# A nanobody against an ACT domain-containing protein

How do you grip a surface that mixes greasy side chains with exposed backbone? Aromatic rings favor cover from water, while backbone groups need hydrogen-bond partners if they are buried. That is the problem posed by our site on an ACT domain-containing protein from Paracoccaceae.

The target sequence: MRDSCVTADESSAPIPISDIARSRADFPAARITFHLELVCQGLGGLAALCEVLDRAGLGLRALRVSEGGRVSCLLQDDPAADLTGLAVRLPQVAVLVSWQTQIAF

The starting nanobody: QVQLVESGGGLVQAGGSLRLSCAASGSISSIEDVGWYRQAPGKERELVAAIRIDSDKTYYADSVKGRFTISRDNAKNTVYLQMNSLKPEDTAVYYCAATDGEDDYDYWGQGTQVTVSS

Modelled complex:
């Protein structure tokens, strides 16, 4: 197993947990969505990624998988979602290339 | 009923600035959030900035942070979007929208066109 999560040579983008919490608090009527770009390894990596996302309690709105293990997903926030647990588990199964947070009403 | 009227759109060269205004009238005392959305042809509508009326807390989409500023004038019941360092990709119809938060319903203006030429 590579260094249990992501090797020291692979940089995952951080999950902006404090910014998301601020948006939830500042705009309680808003719907929050996340656009993630990730790289995972094969079908097993994709399955593990889906399990990690599901365990965090995030809603799936769209998922696209492309060659090279590239995954693009659009997720729906839930106030009960476990983003701290996600930050621990996600690097174990994928490299997070980017995380974008959008709100809407 | 709440009515929202946008103004200030137009044609501007890249690098330029525009200020959009959203004037609110009617039963506005319950409005909690006001936002600016934009929609370019063939794209989904996106929220670019929002302000919470009771606290002046603001939100900006990553694509406009540092270039756009949302603000309000309580005396005029008007919310502004100052758009600086405009890029061709900012070309869109800009809509003002408001919500009371409690009933989960939105009020929308008619939109104002912003066109940024290179």
């Amino acid at each position: 197993m590579r260094d249990s999560c992501v090797t020291a040579d692979e940089s995952s983008a951080p999950i902006p947990i404090s910014d998301i919490a601020r948006s939830r608090a500042d705009f309680p009527a808003a719907r929050i969505t996340f656009h993630l770009e990730l790289v995972c390894q094969g079908l097993g990596g994709l399955a593990a990624l889906c399990e990690v996302l599901d365990r965090a309690g995030l809603g799936l709105r769209a998922l696209r998988v492309s060659e090279g293990g590239r995954v693009s997903c659009l997720l729906q926030d839930d106030p009960a979602a476990d983003l701290t647990g996600l930050a621990v588990r996600l690097p174990q199964v994928a490299v997070l290339v980017s995380w974008q947070t959008q709100i809407a009403f | 009923q709440v009515q929202l009227v946008e103004s200030g759109g137009g044609l501007v060269q890249a690098g330029g600035s525009l200020r959009l205004s959203c004037a609110a009238s009617g039963s506005i005392s319950s409005i909690e959030d006001v936002g600016w959305y934009r929609q370019a042809p063939g794209k989904e509508r996106e929220l670019v900035a929002a302000i919470r009326i009771d606290s002046d807390k603001t939100y900006y989409a990553d694509s406009v942070k540092g270039r756009f500023t949302i603000s309000r004038d309580n005396a005029k019941n008007t919310v502004y979007l100052q758009m600086n360092s405009l890029k061709p990709e900012d070309t869109a119809v800009y809509y003002c929208a408001a919500t009371d938060g409690e009933d989960d319903y939105d009020y929308w203006g008619q939109g104002t066109q912003v066109t940024v030429s290179s």

We number residues sequentially along each chain, without an antibody numbering scheme. All structures and outcomes here are computed, and no experiment backs them.

On the target, Asp26 sits in a helix, followed by Phe27 and Pro28 in a loop. A strand carrying Ile103 leads to Phe105, the last residue of the chain shown. The nanobody meets this patch with its three CDR loops and part of its framework. Each candidate carries one replacement in the nanobody and is compared with the parent, the best design so far.

## 1. Methionine in place of Lys57

Methionine in place of Lys57, in CDR2, is predicted to be harmful. The parent's lysine lies against the target's Asp26, but the candidate has no reliable pose. Methionine offers similar reach without the charge, so we may be losing an attraction to that acidic residue.

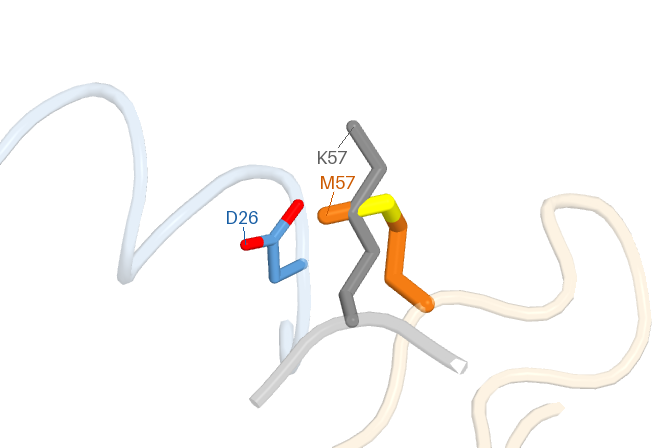
Methionine in place of Lys57 near the target's Asp26, with the old side chain gray, the new one orange and target residues blue. Dashes in these pictures mark polar contacts in a single prediction; the text counts only contacts that most of the models share.

## 2. Glycine in place of Asp33

In CDR1, glycine in place of Asp33 is predicted to be harmful. Aspartate rests on the target's Phe105, and without it the model cannot place the nanobody with confidence. Glycine removes the side chain and loosens the backbone, and either could matter. We keep the parent.

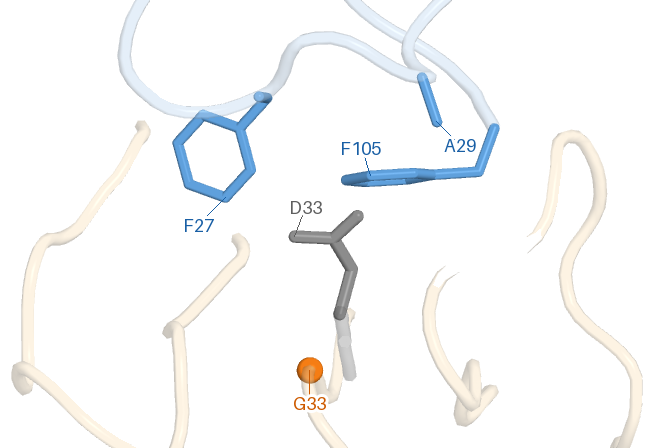
Glycine in place of Asp33, with the target's Phe27, Ala29 and Phe105.

## 3. Methionine in place of Tyr59

Now take methionine in place of Tyr59, in CDR2, which is predicted to be harmful. Tyrosine does double duty, packing against the target's Phe27 and Ile103 and hydrogen-bonding to the Ile103 backbone. Methionine is hydrophobic but has neither ring nor hydroxyl, which may explain why no convincing complex emerges.

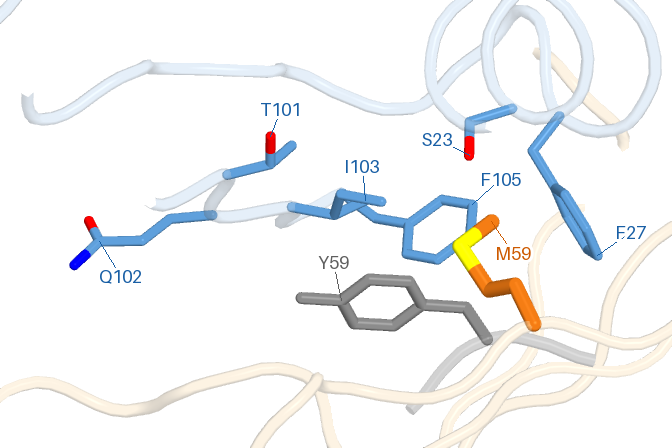
Methionine in place of Tyr59, with the target's Ser23, Phe27, Thr101, Gln102, Ile103 and Phe105.

## 4. Leucine in place of Asp33

Leucine in place of Asp33 is also predicted to be harmful. You might expect a greasy side chain to suit the target's Phe105 better than aspartate does, yet the binding mode becomes uncertain. Since leucine has roughly aspartate's shape, filling the space appears insufficient, and polarity may count.

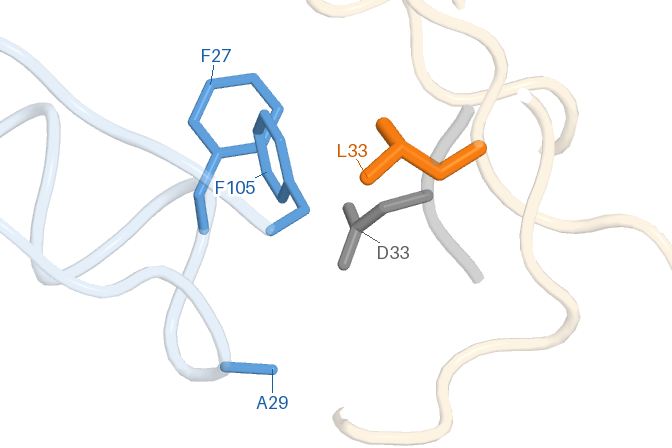
Leucine in place of Asp33, beside the target's Phe27, Ala29 and Phe105.

## 5. Arginine in place of Ala50

With arginine in place of Ala50, the change is predicted to be harmful. This small CDR2 residue nestles against the target's Phe27 and Phe105. A long, charged side chain probably finds neither room nor enough water there, and the candidate yields no trustworthy pose.

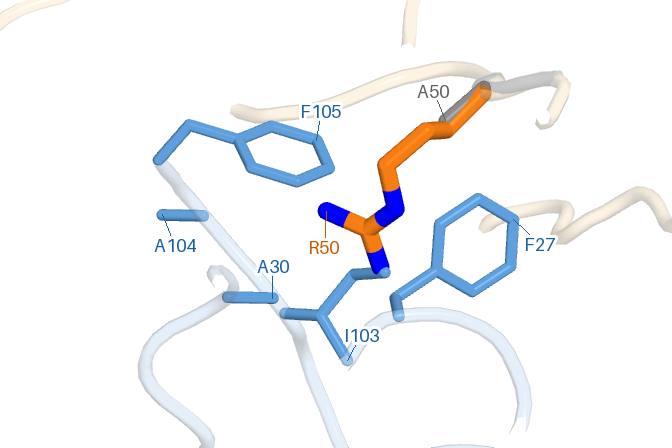
Arginine in place of Ala50, laid onto the parent's pose, with the target's Phe27, Ala30, Ile103, Ala104 and Phe105.

## 6. Leucine in place of Ile51

Next door in CDR2, leucine in place of Ile51 is predicted to be harmless. Both isomers only graze the target's Phe27, so their branching probably matters little to the interface. The nanobody's Tyr105 gains contact with the target's Phe105, but the candidate comes out about level, and the parent stays.

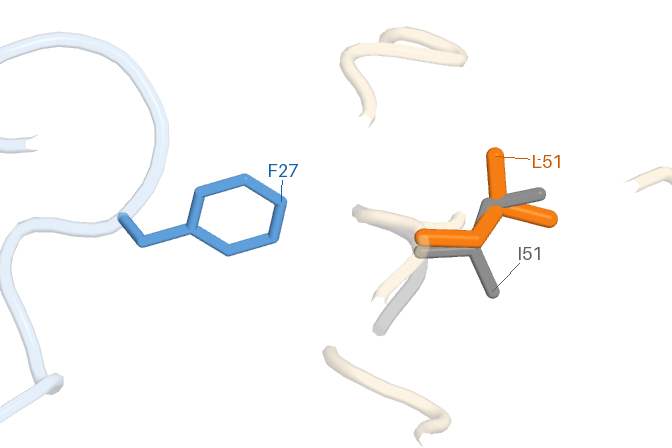
Leucine in place of Ile51, near the target's Phe27.

## 7. Glycine in place of Tyr59

Glycine in place of Tyr59 is predicted to be harmful. It strips away the ring that covers the target's Phe27 and Ile103, along with the hydroxyl, and the model settles on no dependable arrangement. As with methionine, the likely cost is the loss of tyrosine's combined packing and hydrogen bonding.

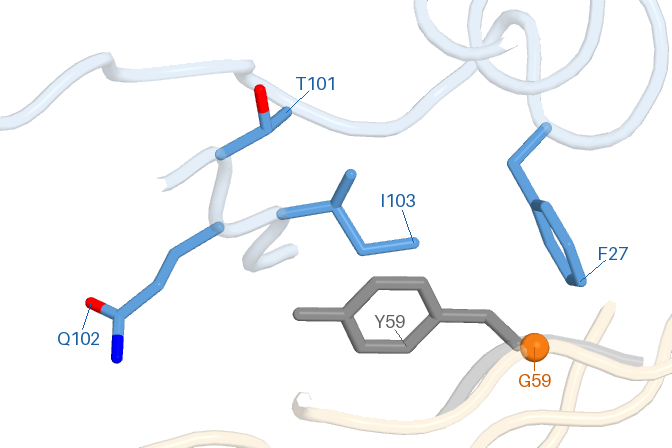
Glycine in place of Tyr59, laid onto the parent's pose, with the target's Phe27, Thr101, Gln102 and Ile103.

## 8. Aspartate in place of Thr99

We move to CDR3, where aspartate in place of Thr99 is predicted to be harmless. Threonine packs against the target's Phe105, whereas aspartate only brushes that residue and Ala29. Thinning this contact costs little, which suggests that threonine contributes little. We do not carry the replacement forward.

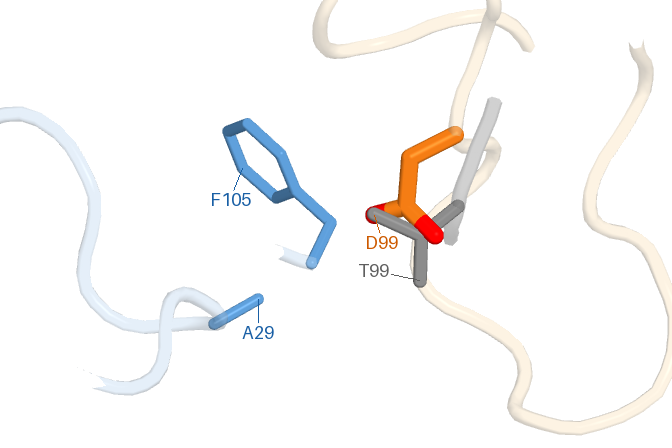
Aspartate in place of Thr99, with the target's Ala29 and Phe105.

## 9. Serine in place of Thr58

Serine in place of Thr58, in CDR2, is predicted to be harmless. Either residue makes only glancing contact with the target's Phe27, so the missing methyl group seems dispensable. The nanobody's Tyr105 again meets the target's Phe105 without a net benefit, and we stay with the parent.

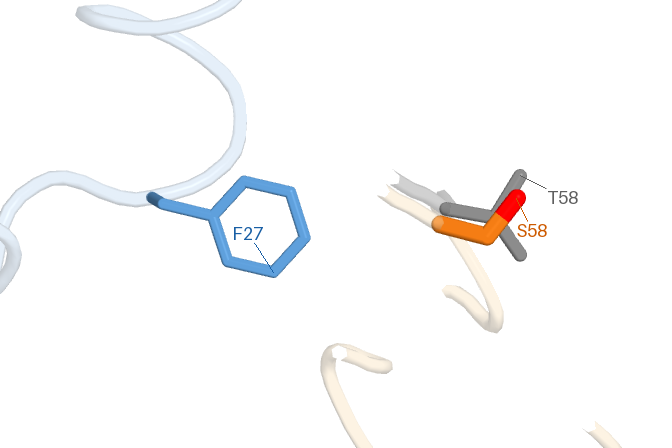
Serine in place of Thr58, near the target's Phe27.

## 10. Isoleucine in place of Arg52

What about isoleucine in place of Arg52? It is predicted to be harmful. This CDR2 arginine lies against the target's Phe27 and Pro28, and its long stem and flat, charged tip are well suited to covering rings. Short, branched isoleucine probably cannot reproduce that fit, and the docking becomes unreliable.

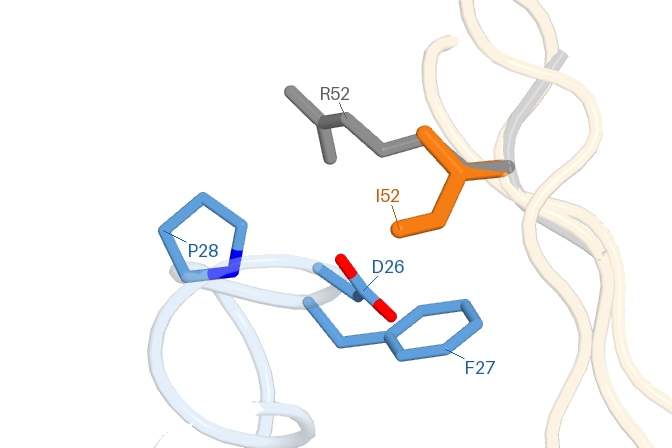
Isoleucine in place of Arg52, laid onto the parent's pose, with the target's Asp26, Phe27 and Pro28.

## 11. Glutamate in place of Asp33

Glutamate in place of Asp33 is predicted to be harmful. It keeps the charge and adds just a methylene beside the target's Phe105, yet no credible pose results. Taken with glycine and leucine, this suggests a need for both aspartate's length and its polarity, though the contacts do not reveal why.

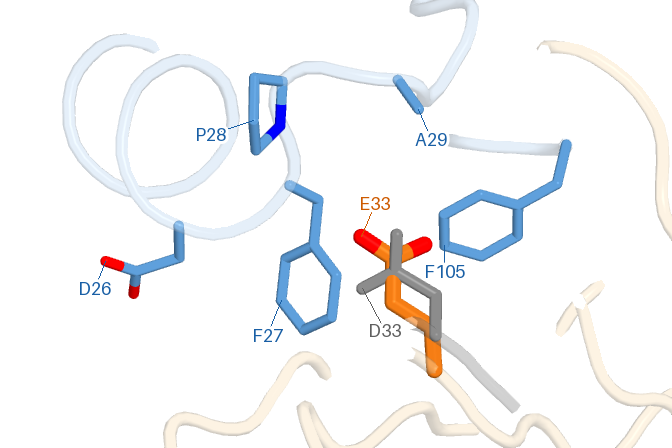
Glutamate in place of Asp33, with the target's Asp26, Phe27, Pro28, Ala29 and Phe105.

## 12. Asparagine in place of Tyr59

Putting asparagine in place of Tyr59 is predicted to be harmful. Asparagine can form hydrogen bonds, but it is probably too short to reach the target's Ile103 backbone and too small to cover Phe27. The nanobody's placement is again in doubt, so neither a polar nor a greasy substitute has matched tyrosine.

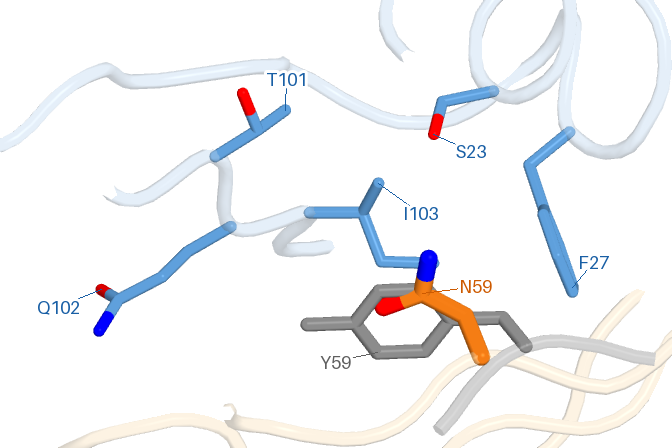
Asparagine in place of Tyr59, with the target's Ser23, Phe27, Thr101, Gln102 and Ile103.

## 13. Methionine in place of Ile51

Methionine in place of Ile51 is predicted to be harmless. Like isoleucine and leucine, it just skims the target's Phe27, and the contact between the nanobody's Tyr105 and the target's Phe105 reappears. This position seems tolerant of similarly sized hydrophobic residues. With no clear gain, the parent stands.

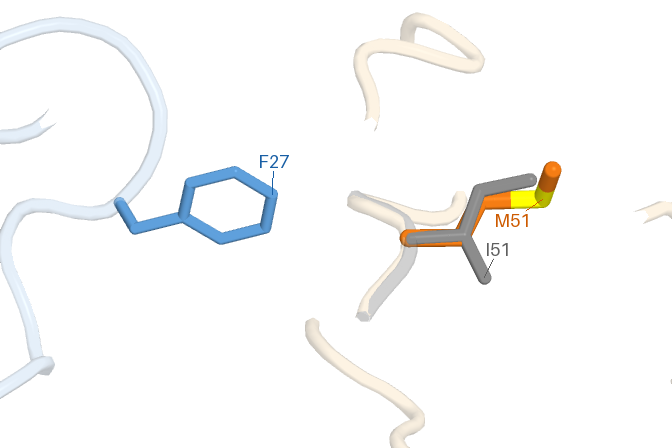
Methionine in place of Ile51, near the target's Phe27.

## 14. Tyrosine in place of Arg52

For tyrosine in place of Arg52, the effect is predicted to be harmful. An aromatic ring looks like a reasonable partner for the target's Phe27 and Pro28, but the model finds no secure pose. Both tyrosine and isoleucine lack arginine's charge and flexibility, and we cannot tell which loss matters more.

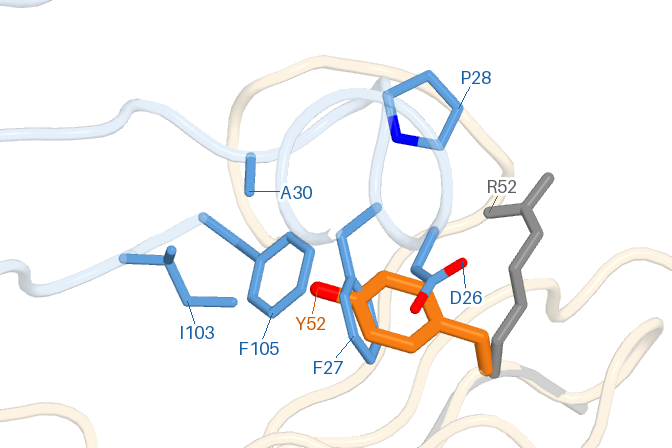
Tyrosine in place of Arg52, laid onto the parent's pose, with the target's Asp26, Phe27, Pro28, Ala30, Ile103 and Phe105.

## 15. Leucine in place of Thr99

Back in CDR3, leucine in place of Thr99 is predicted to be helpful. Leucine packs against the target's Phe105 as threonine does, but with more nonpolar surface, which plausibly suits the ring better than threonine or aspartate. Elsewhere, the nanobody's Asp33 now contacts the target's Phe27, and its Tyr59 gains a hydrogen bond to the target's Thr101 backbone. This candidate becomes the parent.

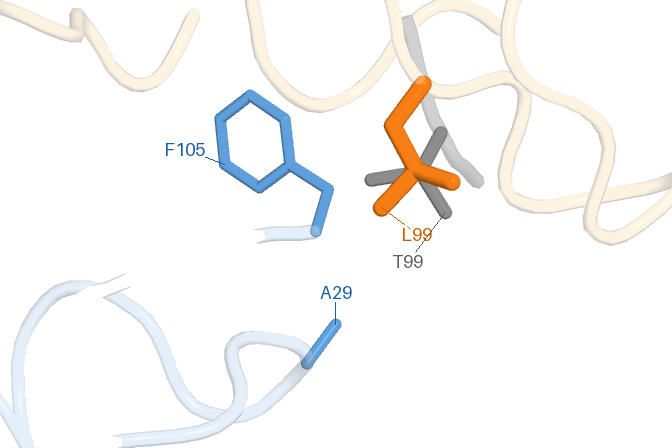
Leucine in place of Thr99, with the target's Ala29 and Phe105.

## 16. Asparagine in place of Asp106

On this new parent, asparagine in place of Asp106, also in CDR3, is predicted to be helpful. Asparagine keeps the packing against the target's Phe105 and adds a hydrogen bond to its backbone. The amide can donate a hydrogen where a carboxylate cannot, a likely source of the gain. That gain comes even though the nanobody's Lys57 loses a salt bridge to the target's Asp26. We carry this replacement forward alongside Leu99.

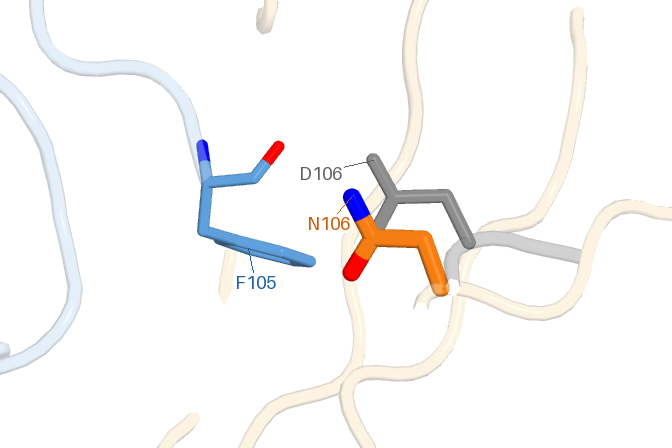
Asparagine in place of Asp106, beside the target's Phe105.

## 17. Arginine in place of Lys57

Arginine in place of Lys57 is predicted to be harmless. It lies against the target's Asp26 just as lysine does. Recalling methionine, we can infer that a positive charge is useful here, even without a fixed salt bridge. Arginine offers no clear advantage, so lysine stays.

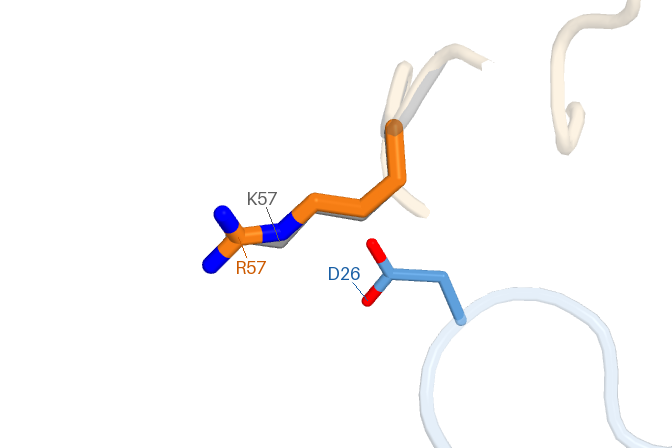
Arginine in place of Lys57, beside the target's Asp26.

## What this target wants

The best design is candidate 16, with leucine in place of Thr99 and asparagine in place of Asp106. It is predicted to be far better than the starting nanobody, although confidence in its modelled interface is only moderate.

Its sequence: QVQLVESGGGLVQAGGSLRLSCAASGSISSIEDVGWYRQAPGKERELVAAIRIDSDKTYYADSVKGRFTISRDNAKNTVYLQMNSLKPEDTAVYYCAALDGEDDYNYWGQGTQVTVSS

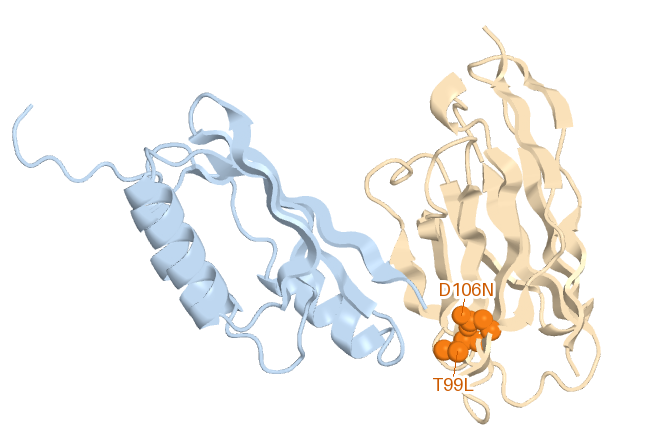
The whole final complex, with the target pale blue, the nanobody pale orange and the side chains that differ from the start as orange spheres.

The predictions favor a binder that surrounds the target's two phenylalanines and pairs with the backbone nearby. At the target's Phe105, they favor a hydrophobic side chain at nanobody position 99 and a neutral hydrogen-bond donor at 106. The framework's Tyr37 also bonds to the Phe105 backbone, and its Leu47 packs against Ile103 and Phe105, though neither framework residue was varied.

Around the target's Phe27, the predictions favor keeping the nanobody's short, acidic Asp33, its small Ala50 and its long, basic Arg52. They also favor its Tyr59, which in the final model covers the target's Phe27 and Ile103 and hydrogen-bonds to Gln102 and the Ile103 backbone. Opposite the target's Asp26, either lysine or arginine serves at position 57, while positions 51 and 58 tolerate conservative changes.

What the predictions would have us avoid is charged bulk at 50, loss of the positive charge at 52 or 57, and trading away Asp33 or Tyr59. A greasier side chain is no general remedy: leucine is favored at 99 and disfavored at 33, although both positions border the same ring.